# Mutations in an antibody Fv modelled against DsrE

The target was the sulfur reduction protein DsrE from Pseudomonadota.

Target sequence: MRLCLLINPTDHWQHAVKYAHQLAMATEDKHQLIGVFFYGTAANIITDSQEQSKWQSLAKTPLYICRTMMDDFKLSDESLEQAFTVIGMAPWIGLMEQADRIVEII

Starting Fv, with heavy (H:) and light (L:) chains each numbered sequentially: VH: QVQLQQSGAELMKPGASVKISCKATGYTFTRDYIEWVKQRPGHGLEWIGEITMSRGGAHYNEKFKGKATFTADKSSNTAYMQLSSLTSEDSAVYYCARIGRGSNGYHFYWGQGTSVTVSS VL: DIKMTQSPSSMYASLGERVTITCKASQDIFAQVNWFQQKPGKSPKTLIYRGRYLKDGVPSRFSGSGSGQDYSLTISSLEYEDMGIYYCLQDFLRPWTFGSGTKLEIK

Folding the sequences together gives this model.
């Protein structure tokens, strides 16, 4: 099964991001995660090097940060680890079209 | 620094089985994938499949189902590929590779290769 | 399966020349492409990963570019040590598939 994770927190972004990481780790053996999208306040992962390092344990999972949210929050990608890619909504929609399931984490 | 050390060259008879090892040094394989790749002279590279070190889950290229079998031993940081019912078509160099973290993201790290020769 | 059409299959180039090798995927692969160099009797060596990122220790004359289905490896100024066979690999959807290779020879 091909999966996408959409992280779109409604509360503290760290909680949604940590839960999503646990879910991703739990699915790695049985499914293909074709993308994880850090949307809304989850884009703040760019400011947390420890959390970025944890996500790099997913050696094959592409990690995407929403460009619009970075612009809105005035976040810099200068310290962003290369495992993460900044993309817009159009490429993300294209990725979702390749997935069998999309899981939103709020 | 990550290094992948493969077992030595093998000279095999048709119909036999061979088991190739791939040992990682410099870190533990608890969360990584090991990729297996075939290269015949005058041919390109073919992906055989992969095994996850975390749970031992394996994915095979359909072309190699029934030919290749992957196993892993976390305690020795070693992955294995067994090739069964060898024929001359199995004569090749076999590589293991991992996708792992470098200083600037994820990289492929290649083993040195294991030559398998199946005599007629 | 995603087919990777690599071109050219072989080429001659002069020292200092700009060299470009291409791979076309049969569908969008969202920049999930790797470039390798292989010298005779040696294992492949990673040059570029995720379409554009240079692996540590690889000379800056190597670069990767492209999007969608179309990807390129460029050597800005060819050096003697760059002779070898170059491969692309898509790792977007299983099974992973390689291009057929490009043999680069220097005149």
């Amino acid at each position: 099964m091909r999966l996408c994770l959409l992280i779109n927190p409604t509360d503290h972004w760290q909680h949604a991001v940590k839960y999503a990481h646990q879910l991703a780790m739990a699915t790695e053996d049985k499914h293909q995660l074709i993308g994880v999208f850090f949307y809304g306040t989850a884009a703040n992962i760019i400011t947390d090097s420890q959390e970025q390092s944890k996500w790099q344990s997913l050696a094959k999972t592409p990690l995407y940060i929403c460009r619009t949210m970075m612009d809105d929050f005035k976040l810099s990608d200068e310290s962003l680890e290369q495992a993460f890619t900044v993309i817009g909504m159009a490429p993300w929609i294209g990725l979702m079209e390749q997935a069998d399931r999309i899981v939103e984490i709020i | 620094q990550v290094q992948l050390q493969q077992s030595g060259a093998e000279l095999m008879k048709p119909g036999a089985s061979v088991k190739i090892s791939c040992k990682a040094t410099g870190y533990t394989f608890t969360r990584d994938y090991i990729e297996w790749v075939k290269q015949r002279p005058g041919h390109g590279l073919e992906w055989i499949g992969e095994i996850t070190m975390s749970r031992g889950g394996a994915h095979y290229n359909e072309k190699f189902k029934g030919k290749a079998t992957f196993t892993a031993d976390k305690s020795s940081n070693t992955a294995y590929m067994q090739l069964s019912s060898l024929t001359s078509e199995d004569s090749a160099v076999y590589y293991c590779a991992r996708i792992g973290r470098g200083s600037n993201g994820y990289h492929f790290y290649w083993g040195q290769g294991t030559s398998v020769t199946v005599s007629s | 399966d995603i087919k990777m059409t690599q071109s050219p299959s072989s080429m001659y180039a002069s020292l200092g020349e700009r060299v470009t090798i291409t791979c076309k995927a049969s569908q969008d692969i969202f920049a999930q492409v790797n470039w390798f160099q292989q010298k005779p009797g040696k294992s492949p060596k990673t040059l570029i990963y995720r379409g554009r990122y240079l692996k540590d220790g690889v000379p800056s004359r190597f670069s990767g570019s492209g999007s969608g289905q179309d990807y390129s490896l460029t050597i800005s100024s060819l050096e003697y040590e760059d002779m070898g066979i170059y491969y692309c690999l898509q790792d977007f959807l299983r099974p992973w598939t390689f291009g057929s290779g490009t043999k680069l020879e220097i005149k």

All structures and effects on binding described here were computed, and none was measured.

## 1. Positions H:50, H:54, L:32 and L:49

The first candidate combined H:E50→K, H:S54→H, L:Q32→I and L:Y49→L, and came out far behind the starting design in the prediction. H:E50, in CDR-H2, had formed a salt bridge with K60 of the target (target residues carry no prefix), while H:S54 only grazed D29. L:Q32 in CDR-L1 and the framework residue L:Y49 had hydrogen-bonded to Y64 and Q82, respectively. The candidate could not be placed reliably. A lysine facing K60 and the removal of polar partners were both plausible causes, but could not be separated.

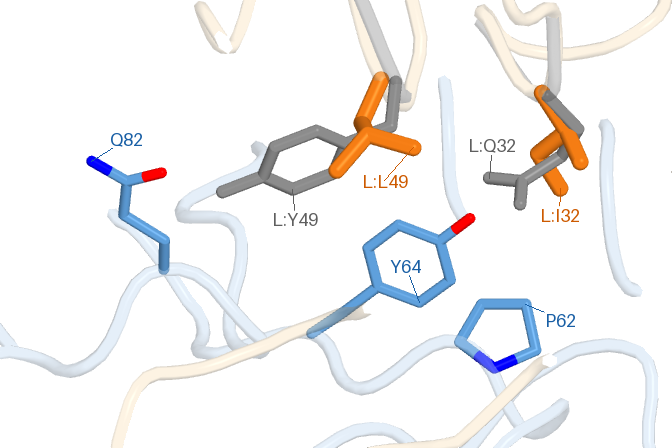
L:Q32→I and L:Y49→L are laid onto the earlier pose near target P62, Y64 and Q82, with old side chains gray, new ones orange and target residues blue. In every panel, a dashed line is a polar contact in that particular model; the text goes by what most predictions agree on, which may be fewer bonds.

## 2. Position L:93

L:L93→D was predicted to destabilize the complex. This CDR-L3 leucine had packed against R2, in a strand of the target. Although aspartate could in principle pair with arginine, no dependable pose emerged, suggesting that nonpolar contact with the long arginine side chain was more useful here than an opposite charge.

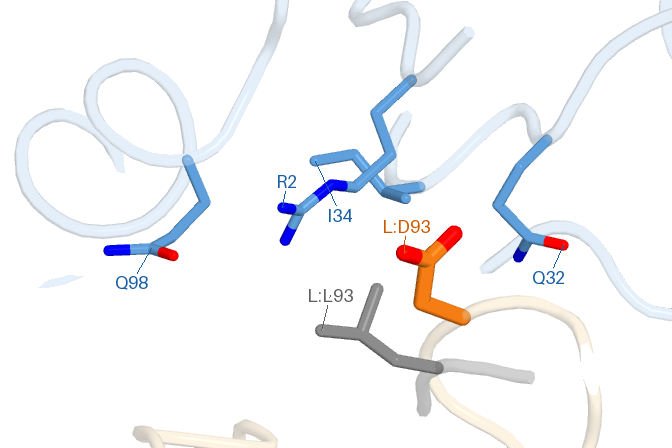
L:L93→D is shown with target R2, Q32, I34 and Q98.

## 3. Positions H:54, H:102, H:106 and L:32

Together, H:S54→N, H:G102→T, H:Y106→G and L:Q32→R left the candidate far behind in the prediction. H:S54 and H:G102 had offered little contact, but H:Y106 in CDR-H3 had hydrogen-bonded to the Q56 backbone and rested against A59 and A83. Glycine could supply none of that side-chain chemistry, and the partner of Y64, L:Q32, was replaced as well. With the binding geometry uncertain, no single mutation could be blamed.

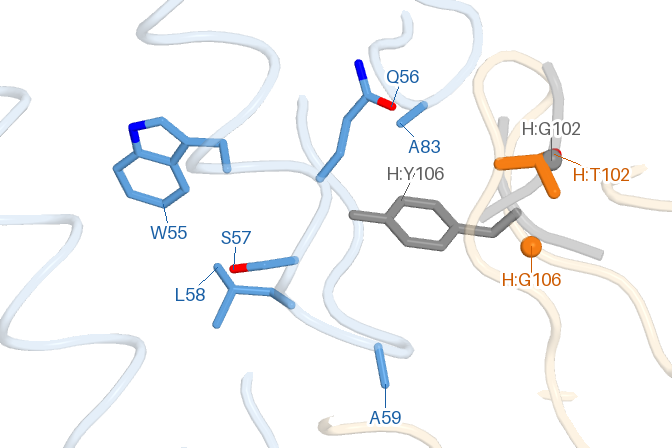
H:Y106→G and H:G102→T are shown with target W55 to A59 and A83.

## 4. Position L:93

The candidate carrying L:L93→A came out behind the starting design in the prediction and lacked a well-defined pose. Alanine shortened the side chain that had lain against R2 without adding charge. Taken with the aspartate result, this suggested that leucine's nonpolar bulk mattered.

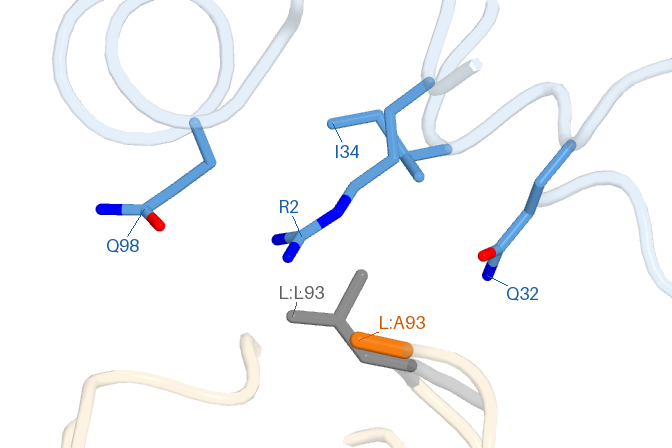
L:L93→A is shown beside target R2, Q32, I34 and Q98.

## 5. Position H:101

H:R101→H left the predicted stability about unchanged. The CDR-H3 arginine had packed against and hydrogen-bonded to Q56, in a target helix. Histidine kept the packing and bonded to the Q56 backbone, apparently an adequate substitute, although H:Y106 lost contact with A83. The starting design was retained.

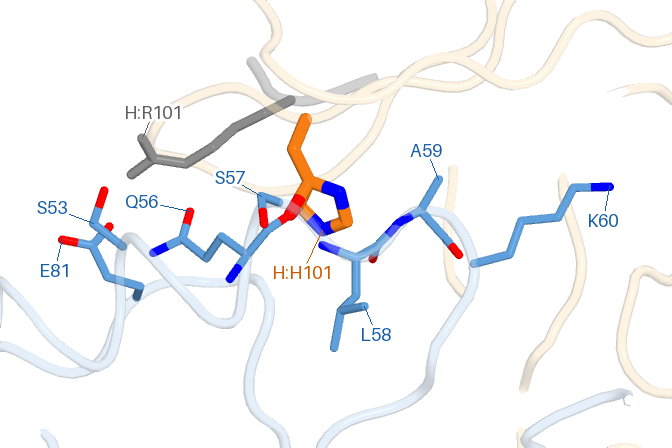
H:R101→H is shown with target S53, Q56 to K60 and E81.

## 6. Position H:52

Predicted destabilization followed H:T52→K in CDR-H2. Threonine had lain at the edge of contact with D29, and the neighbouring E28 made this acidic patch a seemingly suitable place for lysine. The model nevertheless settled on no reliable pose, so the contacts left the result unexplained.

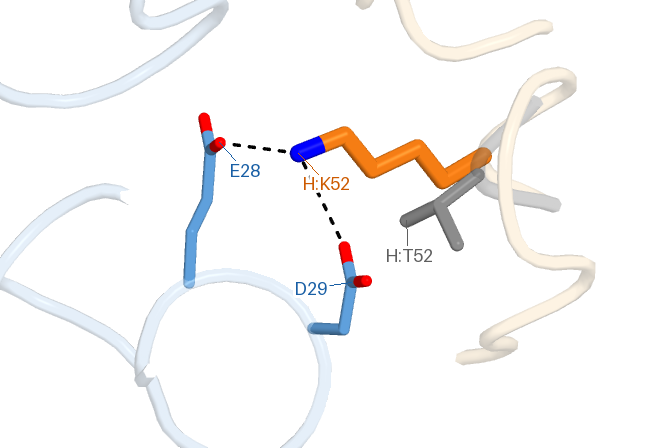
H:T52→K is shown near target E28 and D29.

## 7. Position L:50

With L:R50→Y, the candidate fell behind in the prediction. This CDR-L2 arginine had hydrogen-bonded to T85 and the backbones of Q82 and A83, and packed against A83. Tyrosine made no lasting contact, probably because a rigid ring could not replace a flexible side chain with several hydrogen-bond donors. H:R101 gained packing against A83, but H:R31 lost its packing on S57, and H:Y106 on A59.

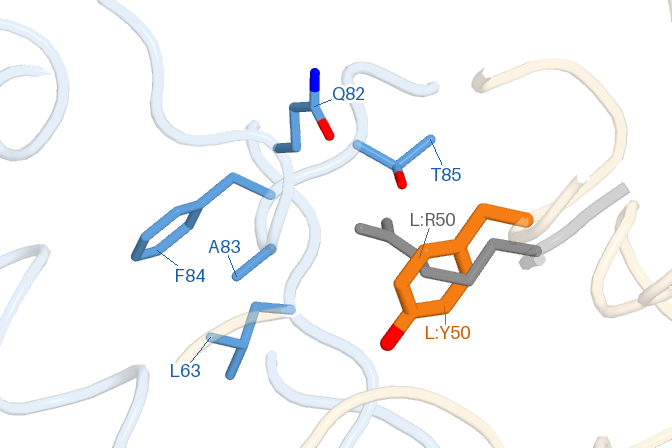
L:R50→Y is shown with target L63 and Q82 to T85.

## 8. Positions H:35, H:55, L:50 and L:94

The combination of H:E35→Q, H:R55→G, L:R50→L and L:R94→L was predicted to destabilize the complex greatly. It removed the charges behind two salt bridges, from H:E35 in CDR-H1 to K60 and from H:R55 in CDR-H2 to D29, along with the hydrogen-bond donors of L:R50. Replacing L:R94 might have eased repulsion from the nearby K60, but any benefit was hidden in a candidate that could not be positioned with confidence.

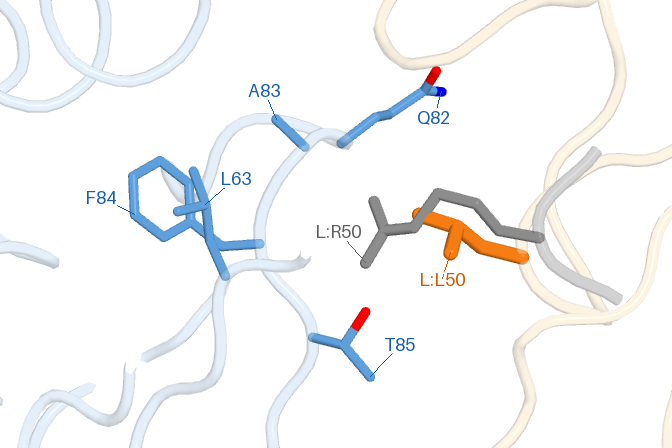
L:R50→L is shown with target L63 and Q82 to T85.

## 9. Position H:103

H:S103→P came out ahead in the prediction. Serine had made no persistent contact, and proline only brushed Q56. Elsewhere, H:Y33 gained a hydrogen bond to D29, while H:R31 lost packing against S57 and H:Y106 against A59 and A83. These exchanges did not clearly explain the gain; proline, which restricts the backbone, may have held CDR-H3 in a favorable shape. This candidate became the best design so far.

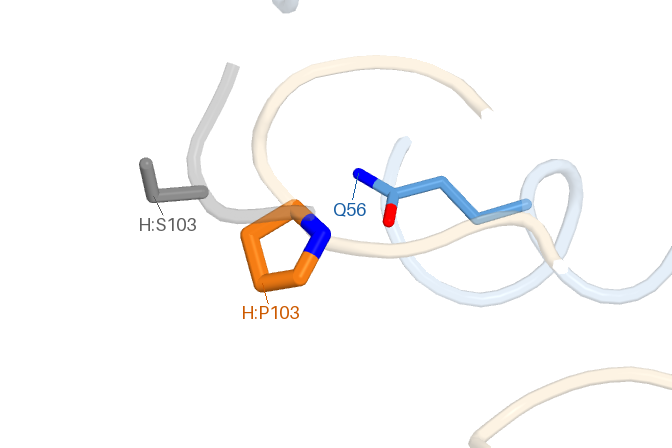
H:S103→P is shown beside target Q56.

## 10. Position H:30

Relative to the proline-bearing design, H:T30→L was predicted to destabilize the complex. Neither residue at this CDR-H1 position held on to the target, so the effect was presumably indirect. H:H59 gained packing against D29, but H:Y33 lost its hydrogen bond to the E28 backbone and L:Y53 its packing against Q82.

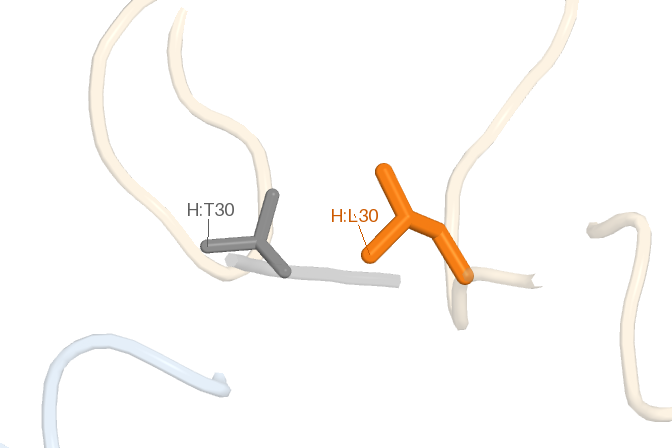
H:T30→L is shown with the old binder laid onto the new pose and no target residue near enough to draw.

## 11. Positions H:30, H:31, H:33 and L:49

A candidate with H:T30→W, H:R31→K, H:Y33→N and L:Y49→F came out far behind in the prediction. In the best design so far, H:R31 had hydrogen-bonded to the M25 backbone and formed a salt bridge with D29; lysine merely packed against M25 and S57. H:Y33 had bonded to D29 and the E28 backbone and covered A59 and K60, which the smaller asparagine scarcely reached. H:W30 and L:F49 found no stable partner, though H:Y106 gained packing against K60. The thinning of CDR-H1 contacts probably contributed to the loss.

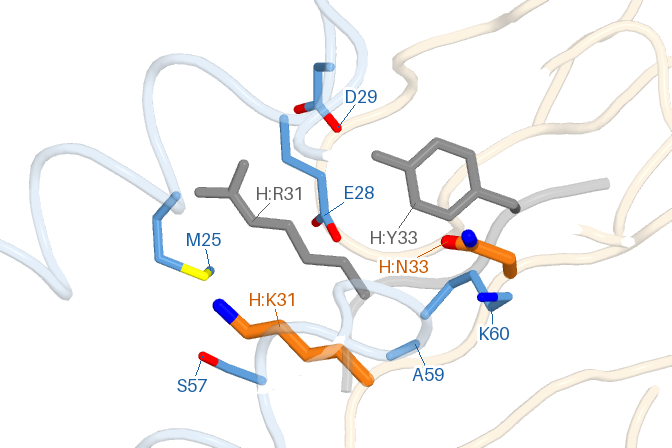
H:R31→K and H:Y33→N are shown with target M25, E28, D29, S57, A59 and K60.

## 12. Position H:101

H:R101→K put the candidate behind in the prediction. In the best design so far, arginine had packed against Q56, L58, A59 and A83 and bonded to the backbones of L58 and T61. Lysine kept only the Q56 packing and the L58 bond. L:R50 gained a bond to the A83 backbone, while H:R31 lost its salt bridge with D29. Since histidine had been tolerated, albeit in the earlier design, a flat hydrogen-bonding group seemed more important than charge alone.

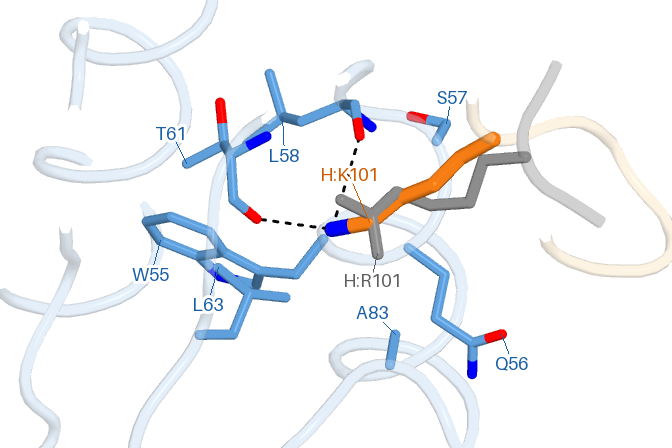
H:R101→K is shown with target W55 to L58, T61, L63 and A83.

## 13. Positions H:31, H:35, H:99 and H:103

A large destabilization was predicted for H:R31→Y, H:E35→Q, H:I99→Y and H:P103→T together. H:Y31 packed against M25 and S57 but lacked arginine's backbone bond and salt bridge, and neutral H:Q35 no longer engaged K60. H:Y99 packed against K60, which isoleucine had barely reached, while H:T103 skimmed Q56 as proline had. The added packing apparently could not offset the loss of the charge pairs and the proline.

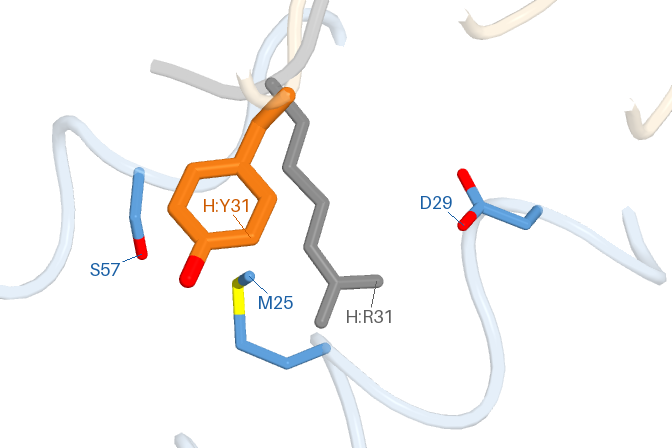
H:R31→Y is shown with target M25, D29 and S57.

## 14. Positions H:33, H:50, H:106 and L:93

H:Y33→E, H:E50→Y, H:Y106→W and L:L93→I jointly came out far behind in the prediction, with no trustworthy pose. The mutations replaced the ring over A59 and K60 with an acid close to E28 and D29, and removed the salt bridge from H:E50 to K60. They also reshaped the side chain against R2 and enlarged H:Y106, which then had no stable contact. Disruption around K60 was a likely but unproven cause.

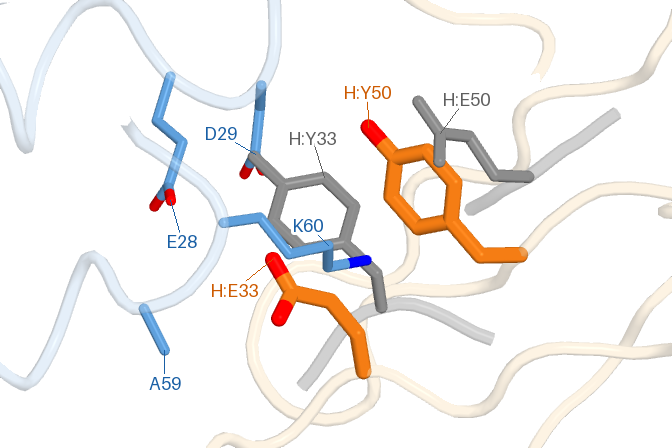
H:Y33→E and H:E50→Y are shown with target E28, D29, A59 and K60.

## 15. Position H:99

H:I99→V was predicted to stabilize the complex. Isoleucine at this CDR-H3 position had only grazed K60, whereas the smaller valine packed against it. Removing a methylene group may have let the lysine sit more snugly. The mutation joined H:S103→P in the best design so far.

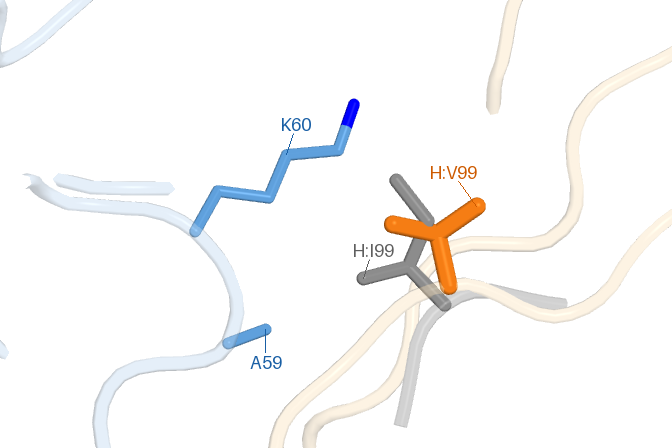
H:I99→V is shown beside target A59 and K60.

## 16. Positions H:33, H:35, H:52 and L:96

The candidate combining H:Y33→F, H:E35→D, H:T52→L and L:W96→Y moved ahead in the prediction. H:F33 gave up the hydrogen bond to the E28 backbone but packed against E28, A59 and K60. H:D35 preserved the salt bridge with K60, and H:L52 packed against D29 as threonine had in the preceding design. In CDR-L3, L:Y96 only lightly touched target Q32 and K60, whereas tryptophan had packed against K60.

Elsewhere, the H:G57 backbone bonded to D29, H:H59 packed against K30, and L:R94 was no longer close to the like charge of K60, although L:Y53 lost packing against Q82. Keeping the ring and the acid while easing repulsion may have explained the gain, but no mutation could be credited individually. All four were carried forward.

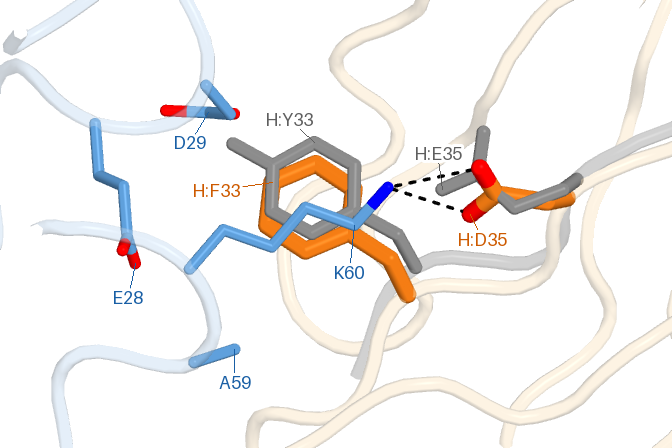
H:Y33→F and H:E35→D are shown with target E28, D29, A59 and K60.

## 17. Positions H:33, H:52, H:105 and H:106

H:F33→D, H:L52→K, H:G105→L and H:Y106→I were together predicted to destabilize the complex severely. New salt bridges did form, from H:D33 to K60 and from H:K52 to E28. However, the ring's packing against E28 and A59 disappeared, as did leucine's against D29. H:Y106 had packed against K60 and bonded to its backbone, whereas isoleucine only brushed A59, and H:L105 lost glycine's faint contact with Q82.

The light chain gained some packing, but the hydrogen bonds from H:R55 to the A26 backbone and from H:G57 to D29 were lost. Extra charge pairs seemed a poor exchange for close fit, and the mutations were not kept.

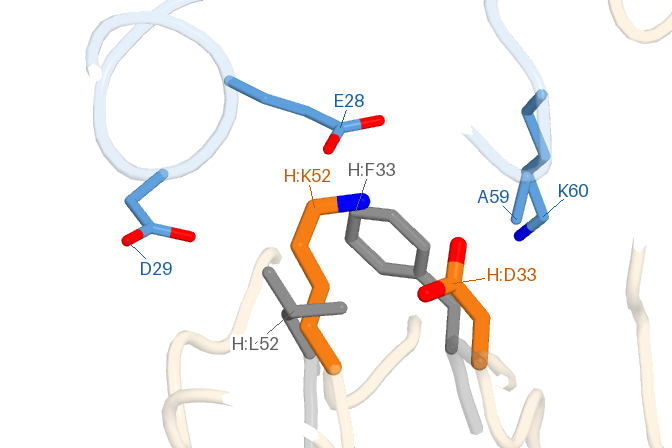
H:F33→D and H:L52→K are shown with target E28, D29, A59 and K60.

## The final design and the preferences of DsrE

The best design overall was candidate 16, carrying H:Y33→F, H:E35→D, H:T52→L, H:I99→V, H:S103→P and L:W96→Y. It came out far ahead of the starting design in the prediction, with a confidently modelled interface.

Final sequence: VH: QVQLQQSGAELMKPGASVKISCKATGYTFTRDFIDWVKQRPGHGLEWIGEILMSRGGAHYNEKFKGKATFTADKSSNTAYMQLSSLTSEDSAVYYCARVGRGPNGYHFYWGQGTSVTVSS VL: DIKMTQSPSSMYASLGERVTITCKASQDIFAQVNWFQQKPGKSPKTLIYRGRYLKDGVPSRFSGSGSGQDYSLTISSLEYEDMGIYYCLQDFLRPYTFGSGTKLEIK

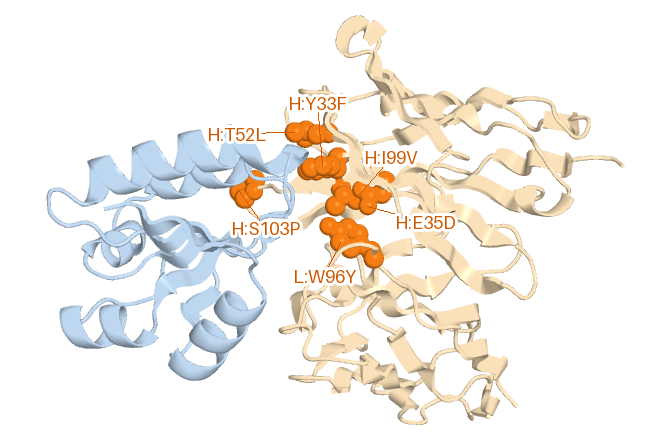
The final complex is shown with the target pale blue, the binder pale orange and the side chains that differ from the start as orange spheres.

The predictions favored enclosing K60 with acids at H:35 and H:50, aromatic rings at H:33 and H:106, and a compact valine at H:99. Around E28 and D29, the favored design paired arginines at H:31 and H:55 with nonpolar packing from H:52. Much of this evidence came from combined mutations. Single mutations more directly supported proline at H:103, threonine over leucine at H:30, leucine at L:93 against R2, and arginines at H:101 and L:50 that could hydrogen-bond to the target backbone. L:F30 and L:F92 covered the helix around L95 in the final model, but were never varied.

The predictions disfavored lysine at H:52 or H:101, a short side chain at L:93, tyrosine at L:50, and combinations that removed the acids or the heavy-chain rings around K60. An opposite charge alone was not enough: the favored designs kept their existing salt bridges to K60 and fitted closely around them.